Mutations in a minibinder designed against Dyella VirK

A tryptophan stands among tyrosine and phenylalanine rings on the strands of the target, the VirK protein from Dyella. The site around it also includes aliphatic side chains, charged residues and adjoining loops. The binder is an 82-residue helical miniprotein. No assay lies behind what follows: every structure is modelled, and every outcome is a computed estimate of the interface.

Target sequence: MHNYTAMRIMVLLGLALPAAGVSAQDTGGLRAKTFDTYNKIEKALENGQRLSVVLHFGGCDRTRSAAGGHVMLGRSDNHGGLPIQDFMILPDHIAFSLVHTTVDADNNIVYEFNRYKVSPTGTGSTSSAKVEMSTYSWKAGEMQAQPVTSYTCDTGGGGADFTG

Starting binder sequence: MKMPQSELDELEKLVNKLEKAFKKKYANNPKKAASYLKAIKKGKSILKEAKKNGGEVDEAEFGTLMFFYFSGPDILESLELS

Computed backbone of the complex, before any changes:
Amino acid sequence: MHNYTAMRIMVLLGLALPAAGVSAQDTGGLRAKTFDTYNKIEKALENGQRLSVVLHFGGCDRTRSAAGGHVMLGRSDNHGGLPIQDFMILPDHIAFSLVHTTVDADNNIVYEFNRYKVSPTGTGSTSSAKVEMSTYSWKAGEMQAQPVTSYTCDTGGGGADFTG
Amino acid sequence: MKMPQSELDELEKLVNKLEKAFKKKYANNPKKAASYLKAIKKGKSILKEAKKNGGEVDEAEFGTLMFFYFSGPDILESLELS
């Protein structure tokens, strides 16, 4: 059954063959560029490019909350992938945040808020970007944040990938 | 989602400080002031309505308010140092 369904889908996509395989990398921004310096990230955002950020926590430095010492949410190796929409470029950093709905280990709906501060690691035009991310979570119906978990990542192979 | 009135009041104070800081920083560049003041006006509008409706905000509105709450102090410091 699944094989016949997959064959039908592949045949239909094959009939739309006008470089579908080639254009798949060209459609809708699915062809991702990596932005590995602060200046590239800043310029891309200033020019209205739609960037996403992914943090690979294994490459980041983790800071526990002063209040508890436990990471309550965000336990995967990877985090992010949502587009950066609202941001402010300031003289010494870029600030933005992302919020989304997720599910905890007990299947409770939680709201996750991620605060980002992006700064150059040096004064040179090729300096990488330091990414400081703090996460907060709320269960649906509660307004008290869980303890903050913080990560410091770097685009120079230190766990932060900006793509667009 | 429902925000307590005390949180809304604190956010209102912070957004007002940010507004003053942006106006001061970009006094000689009103086009740049207009570009940042759109976000501030959005935040103030969300706060005004939330205070009337018992603190109710949707996910996008909550994200806008939390951006000001958590990032606003660093933004103020950056605007004041420049």

In the starting model, the binder's third helix lies across the target's strands. Binder F62, M66 and F70 gather around target W138, while binder F67 and I75 rest near target M88 and A95. Each variant is made from, and compared with, the baseline, meaning the best design up to that point.

After F67Y, the binder is predicted to show a large loss in affinity relative to the baseline. Binder F67, in the third helix, packs against target M88, A95, F96 and S97. With tyrosine there, the model cannot place the binder reliably, so no new contacts can be read. The added hydroxyl may be hard to accommodate against this largely nonpolar surface. The mutation is dropped.

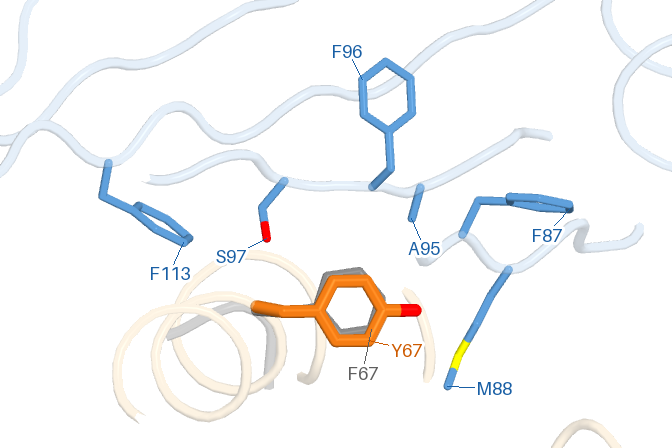
F67Y, laid onto the earlier design's pose near target M88, A95, F96 and S97, with the old side chain gray, the new one orange and target residues blue. Only one of the repeated predictions is pictured each time, with dashes for its possible hydrogen bonds; the discussion ignores those that don't recur across predictions.

Relative to the baseline, K2E+F67Y is predicted to disfavor complex formation. Position 2, in the binder's N-terminal loop, makes no lasting target contact as either lysine or glutamate. Y67 now keeps the phenylalanine's packing partners and hydrogen bonds to the backbone of target A95. Binder K25 also reaches target P91, and binder K32 forms a salt bridge with target E42. These additions bring no net benefit, perhaps because the hydroxyl's new bond does not repay its loss of water. Neither mutation is kept.

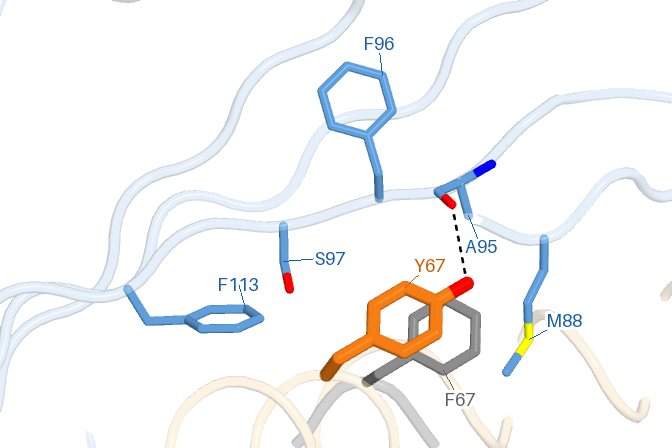
F67Y, from K2E+F67Y, beside target M88, A95, F96, S97 and F113.

Y36F, compared with the baseline, comes out about equivalent in predicted binding. Binder Y36, in the second helix, only grazes target M88 and I89, whereas F36 packs on M88. Elsewhere, binder K31 hydrogen bonds to target N47 and binder K32 pairs with target E42. The hydroxyl appears dispensable in this pose, but removing it gains nothing, and tyrosine stays.

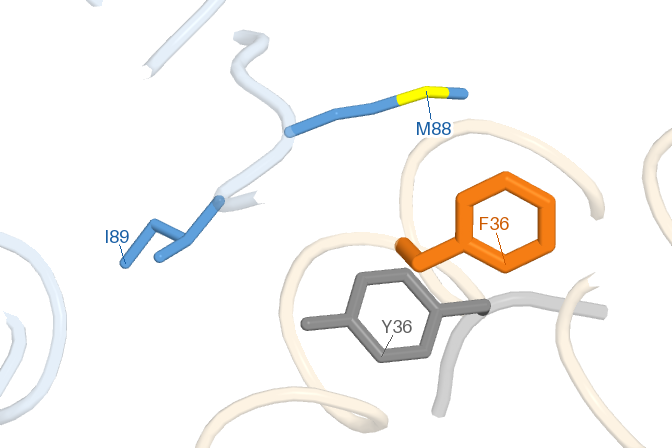
Y36F beside target M88 and I89.

The predicted affinity conferred by M1P far exceeds that of the baseline. The binder's first residue packs on target Y111 both before and after. Binder D74 gains a salt bridge with target K117, while binder K42 loses one with target D86. Proline's rigid ring can sit well against an aromatic face and may steady the terminus, although the contacts do not account for so large a change. M1P enters the baseline.

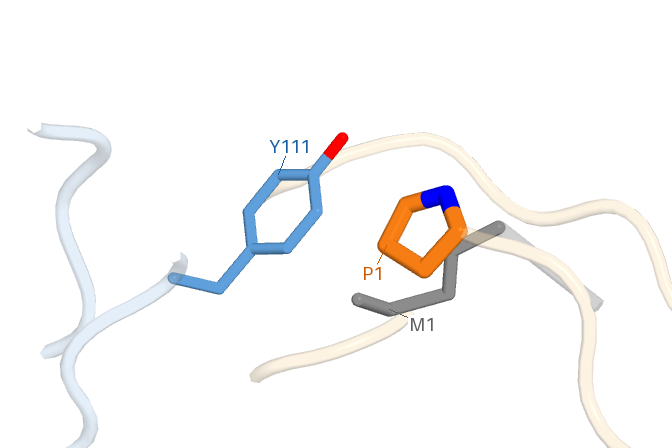
M1P beside target Y111.

After F70Y, the binder is expected to gain affinity over the baseline. Binder F70, in the third helix, packs on target F113, Y136, W138 and A145, and its backbone hydrogen bonds to target R115. The pose shifts, and Y70 keeps the F113, Y136 and R115 contacts, gives up W138 and A145, and adds a hydrogen bond to the backbone of target Q144. Tyrosine plausibly suits the border between an aromatic cluster and a loop, offering a ring to the former and a hydroxyl to the latter. F70Y is carried forward alongside M1P.

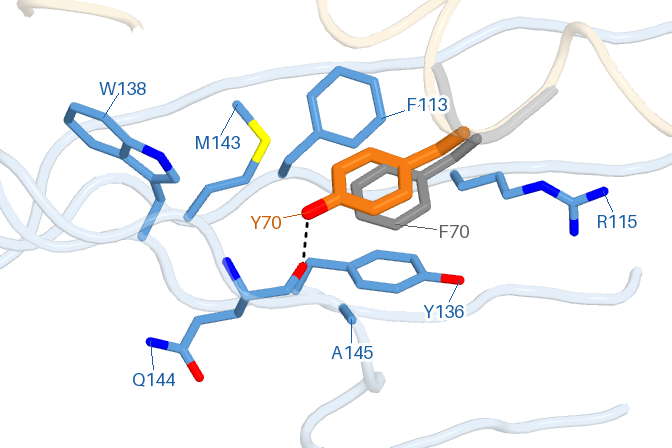
F70Y among target F113, R115, Y136, W138, M143, Q144 and A145.

Relative to the baseline, Y36V is predicted to disfavor complex formation strongly. In the current baseline, binder Y36 packs on target M88 and hydrogen bonds to the backbone of target I89. Valine retains only the M88 contact. The pose moves, bringing binder Y26 onto target P91 and binder S35 to target F87 and I89, while the bridge from binder D74 to target K117 is lost. Since phenylalanine is tolerated in the earlier background, the missing ring may matter as much as the missing hydroxyl. Y36 is retained.

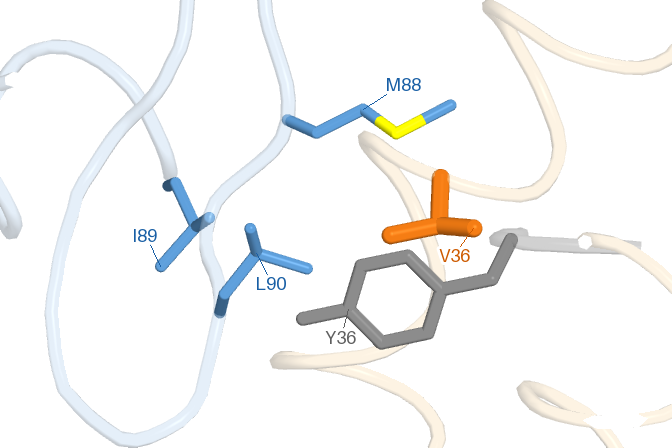
Y36V beside target M88, I89 and L90.

Y70E, compared with the baseline, comes out far worse in predicted binding. Like the tyrosine, binder E70 touches target F113 and Y136 and keeps the backbone bond to R115, but it hydrogen bonds to Y136 in place of the Q144 backbone. The pose shifts, and binder S78 settles on target L90. A carboxylate is costly to strip of water and lacks the broad face of phenylalanine or tyrosine, which probably makes it a poor match for these target rings. The mutation is discarded.

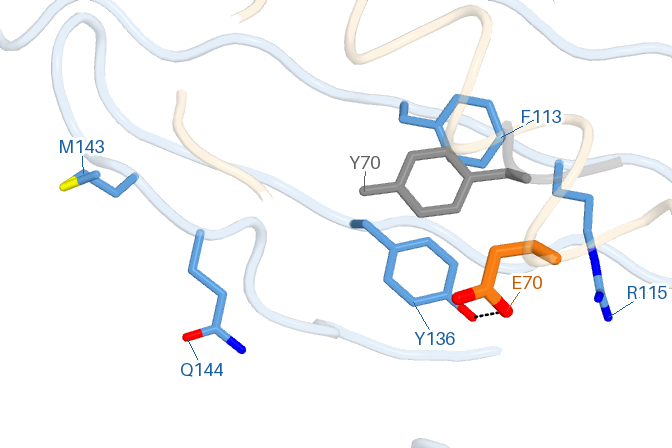
Y70E among target F113, R115, Y136, M143 and Q144.

The predicted affinity conferred by F67V falls far below that of the baseline. Binder F67 covers target M88, A95 and F96 in this background, but valine merely brushes S97 and F113, and the binder repositions. The short, branched side chain probably cannot fill the space the ring leaves, and it is also less favorable in a helix. Together with the tyrosine variants, this suggests a need for a large side chain without a polar tip. F67 stays.

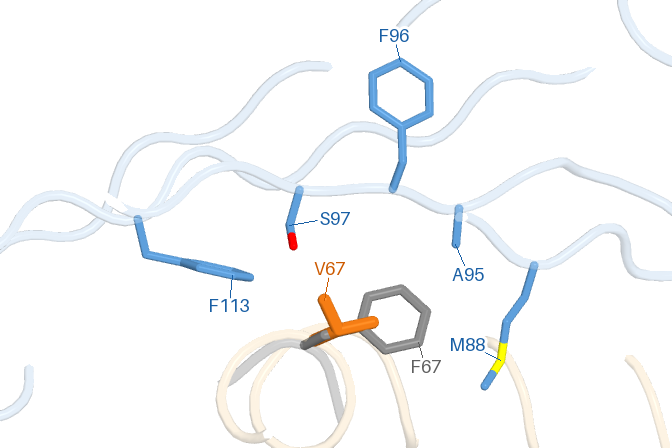
F67V among target M88, A95, F96, S97 and F113.

After F62Y, the binder is expected to show roughly the same affinity as the baseline. Binder F62, in the third helix, packs on target V99, Y111 and W138. In a shifted pose, Y62 keeps W138 and exchanges the others for packing and a hydrogen bond at target A145, the bond going to its backbone. Binder K2 gains target M143 and binder F67 gains S97, but binder P1 leaves Y111. Gains and losses appear to cancel, and the baseline is unchanged.

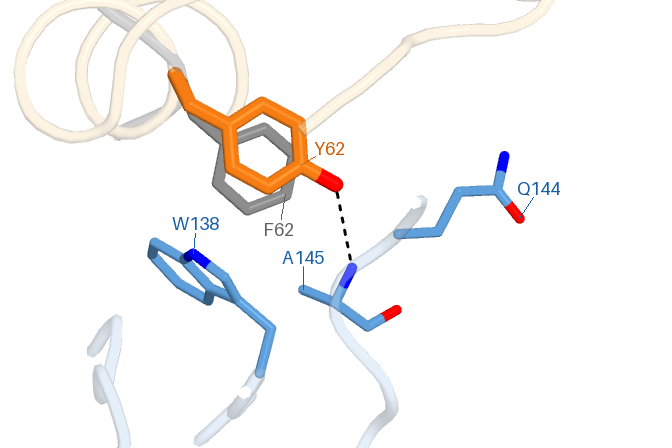
F62Y near target W138, Q144 and A145, with the old binder laid onto the new pose.

Relative to the baseline, Y36M is predicted to disfavor complex formation by a wide margin. Binder M36 packs on target M88 and I89 but cannot make the tyrosine's hydrogen bond to the I89 backbone. The pose changes: binder I40 reaches M88, binder K32 and K42 pair with target E46 and D86 respectively, and binder D74 loses target K117. As with valine, hydrophobic contact alone seems insufficient, and a rigid ring may help set the second helix against the target. Methionine is not adopted.

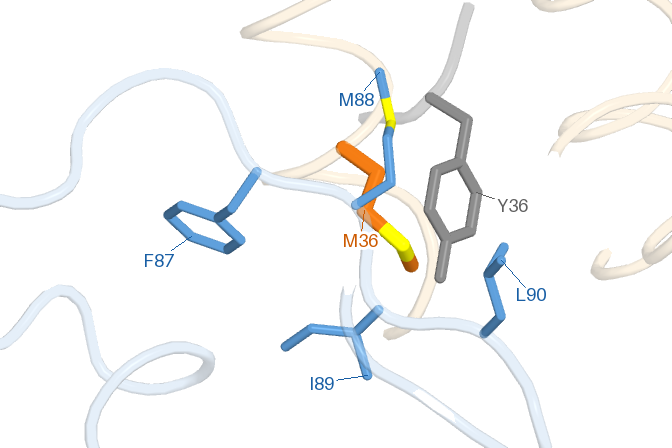
Y36M beside target F87, M88, I89 and L90.

G63N+M66L, compared with the baseline, comes out better in predicted binding. Both positions lie in the binder's third helix. G63 is only in glancing contact with target S97, V99 and F113, whereas N63 packs on L98 and V99 and hydrogen bonds to the backbone of S97, L98 and V99 and to the S97 side chain. An amide both donates and accepts hydrogen bonds, which suits an exposed stretch of strand. L66 keeps the methionine's contacts with target F113 and M143 and adds V99 and W138, suggesting a snugger nonpolar fit. Binder D74 loses its bridge to target K117. Neither mutation is tested alone, so the credit belongs to the pair, and both join the baseline.

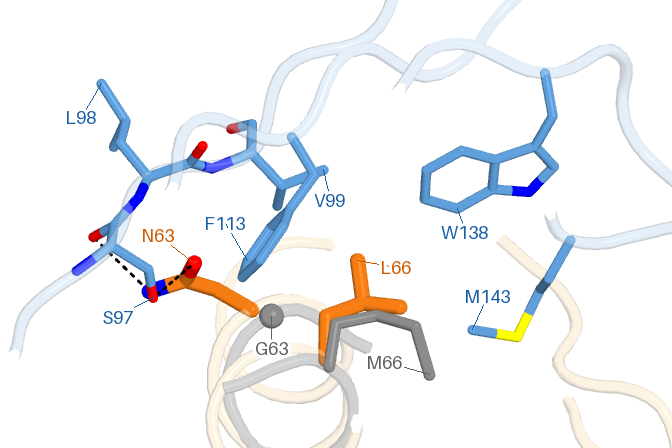
G63N+M66L among target S97, L98, V99, F113, W138 and M143.

The predicted affinity conferred by Y36A+F67Y trails far behind that of the baseline. Binder A36 touches target M88 but lacks the bond to the I89 backbone, which binder Y26 takes up in a shifted pose. Y67 keeps the phenylalanine's partners, adds target F113 and again bonds to the A95 backbone. Binder K31 and K32 reach target E46 and E42 respectively, while binder N63 loses its bond to the S97 side chain. The loss cannot be divided between the mutations, though it agrees with earlier results for removing the ring at 36 and adding a hydroxyl at 67. Both are dropped.

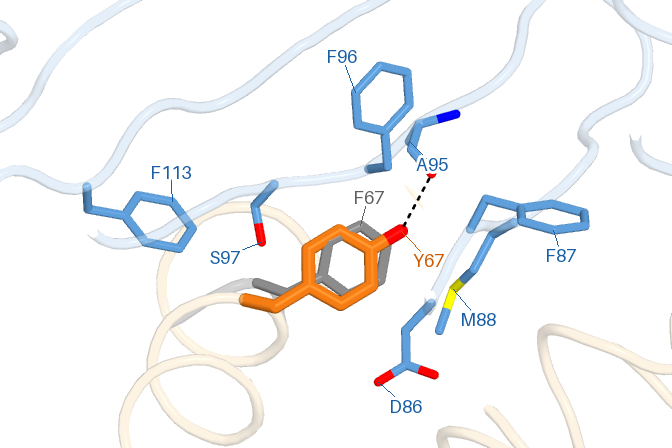
F67Y, from Y36A+F67Y, near target D86, F87, M88, A95, F96, S97 and F113.

After S78Y, the binder is expected to lose affinity relative to the baseline. Binder S78, late in the third helix, hydrogen bonds to target D92 in a loop. Tyrosine replaces that bond with packing on P91, D92 and H93. Binder S82 loses target P91, while binder Y36 gains target L90 and binder T64 bonds to target D86. A small hydroxyl-bearing residue seems to fit this turn better than a bulky ring, which may crowd out the binder's C terminus. Serine remains.

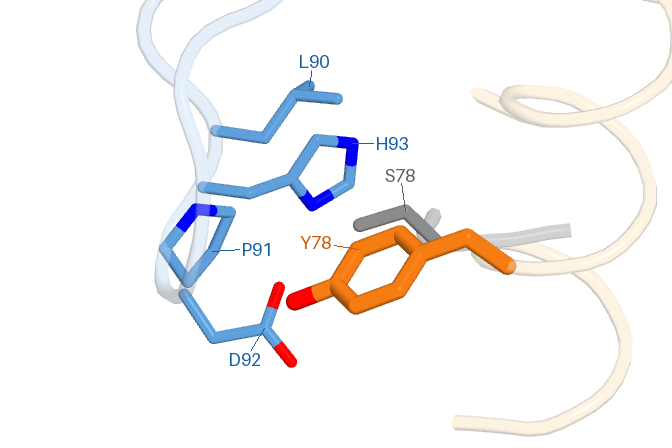
S78Y beside target L90, P91, D92 and H93.

Relative to the baseline, K2E+F68M is predicted to leave complex formation essentially unaffected. Binder position 2 only skims target Y111 with either charge. Binder F68, in the third helix, packs on target M88, whereas M68 has no consistent target contact. Both positions appear peripheral, although opposing effects cannot be excluded. The pair is not carried forward.

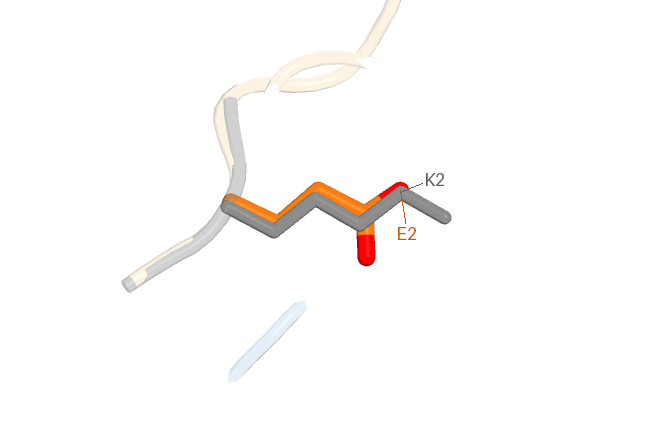
K2E, from K2E+F68M, with no target residue close enough to be drawn.

S71N, compared with the baseline, comes out about equivalent in predicted binding. Binder S71, in the third helix, hardly reaches target R115. The longer asparagine hydrogen bonds to R115 and packs on it and on target A95. However, binder E59 loses its bond to the backbone of target T101, binder F62 leaves W138, and binder N63 loses the S97 side chain. The local gain seems to be offset further along the helix, and S71 is kept.

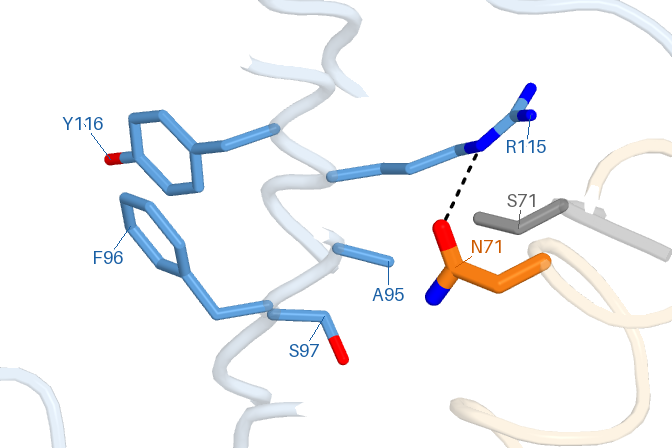
S71N near target A95, F96, S97, R115 and Y116.

The best design overall carries M1P+G63N+M66L+F70Y. Its interface is modelled with confidence, and it is predicted to bind far better than the starting design.

Final binder sequence: PKMPQSELDELEKLVNKLEKAFKKKYANNPKKAASYLKAIKKGKSILKEAKKNGGEVDEAEFNTLLFFYYSGPDILESLELS

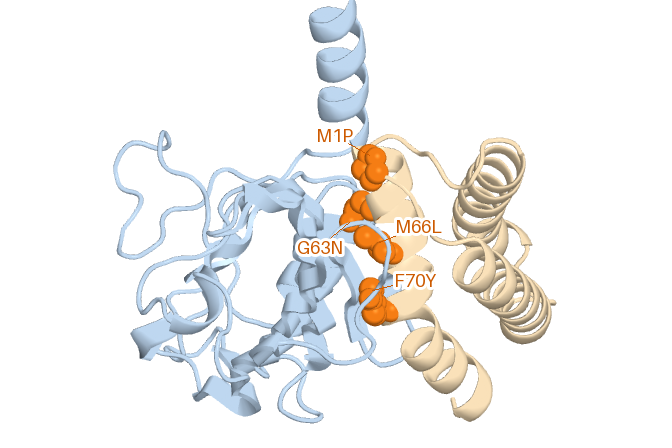
The whole final complex, with the target pale blue, the binder pale orange and the side chains that differ from the start as orange spheres.

The predictions favor a helix that lays nonpolar side chains across this target's strands and offers polar groups to its exposed backbone. At binder position 67 they favor phenylalanine, over target M88, A95, F96 and S97. At 70 they favor tyrosine, which in the final model packs on target F113, Y136, W138 and M143 and bonds to the Q144 backbone. Asparagine at 63, along target S97 to V99, is favored together with leucine at 66, against V99, F113, W138 and M143. Position 62 accepts either phenylalanine or tyrosine beside W138.

Around this core, the models favor proline at binder position 1 against target Y111, an aromatic ring at 36 near target M88 and I89, and serine at 78 beside target D92. Binder E59 and D74 supply polar contacts to target T101 and R115, though neither is tested by mutation, and the changes tried at 2, 68 and 71 show no benefit. The predictions argue against tyrosine or valine at 67, glutamate at 70, aliphatic residues at 36 and a bulky ring at 78. They also caution against judging a mutation by a new hydrogen bond or salt bridge alone, since several variants gain one and still fare worse.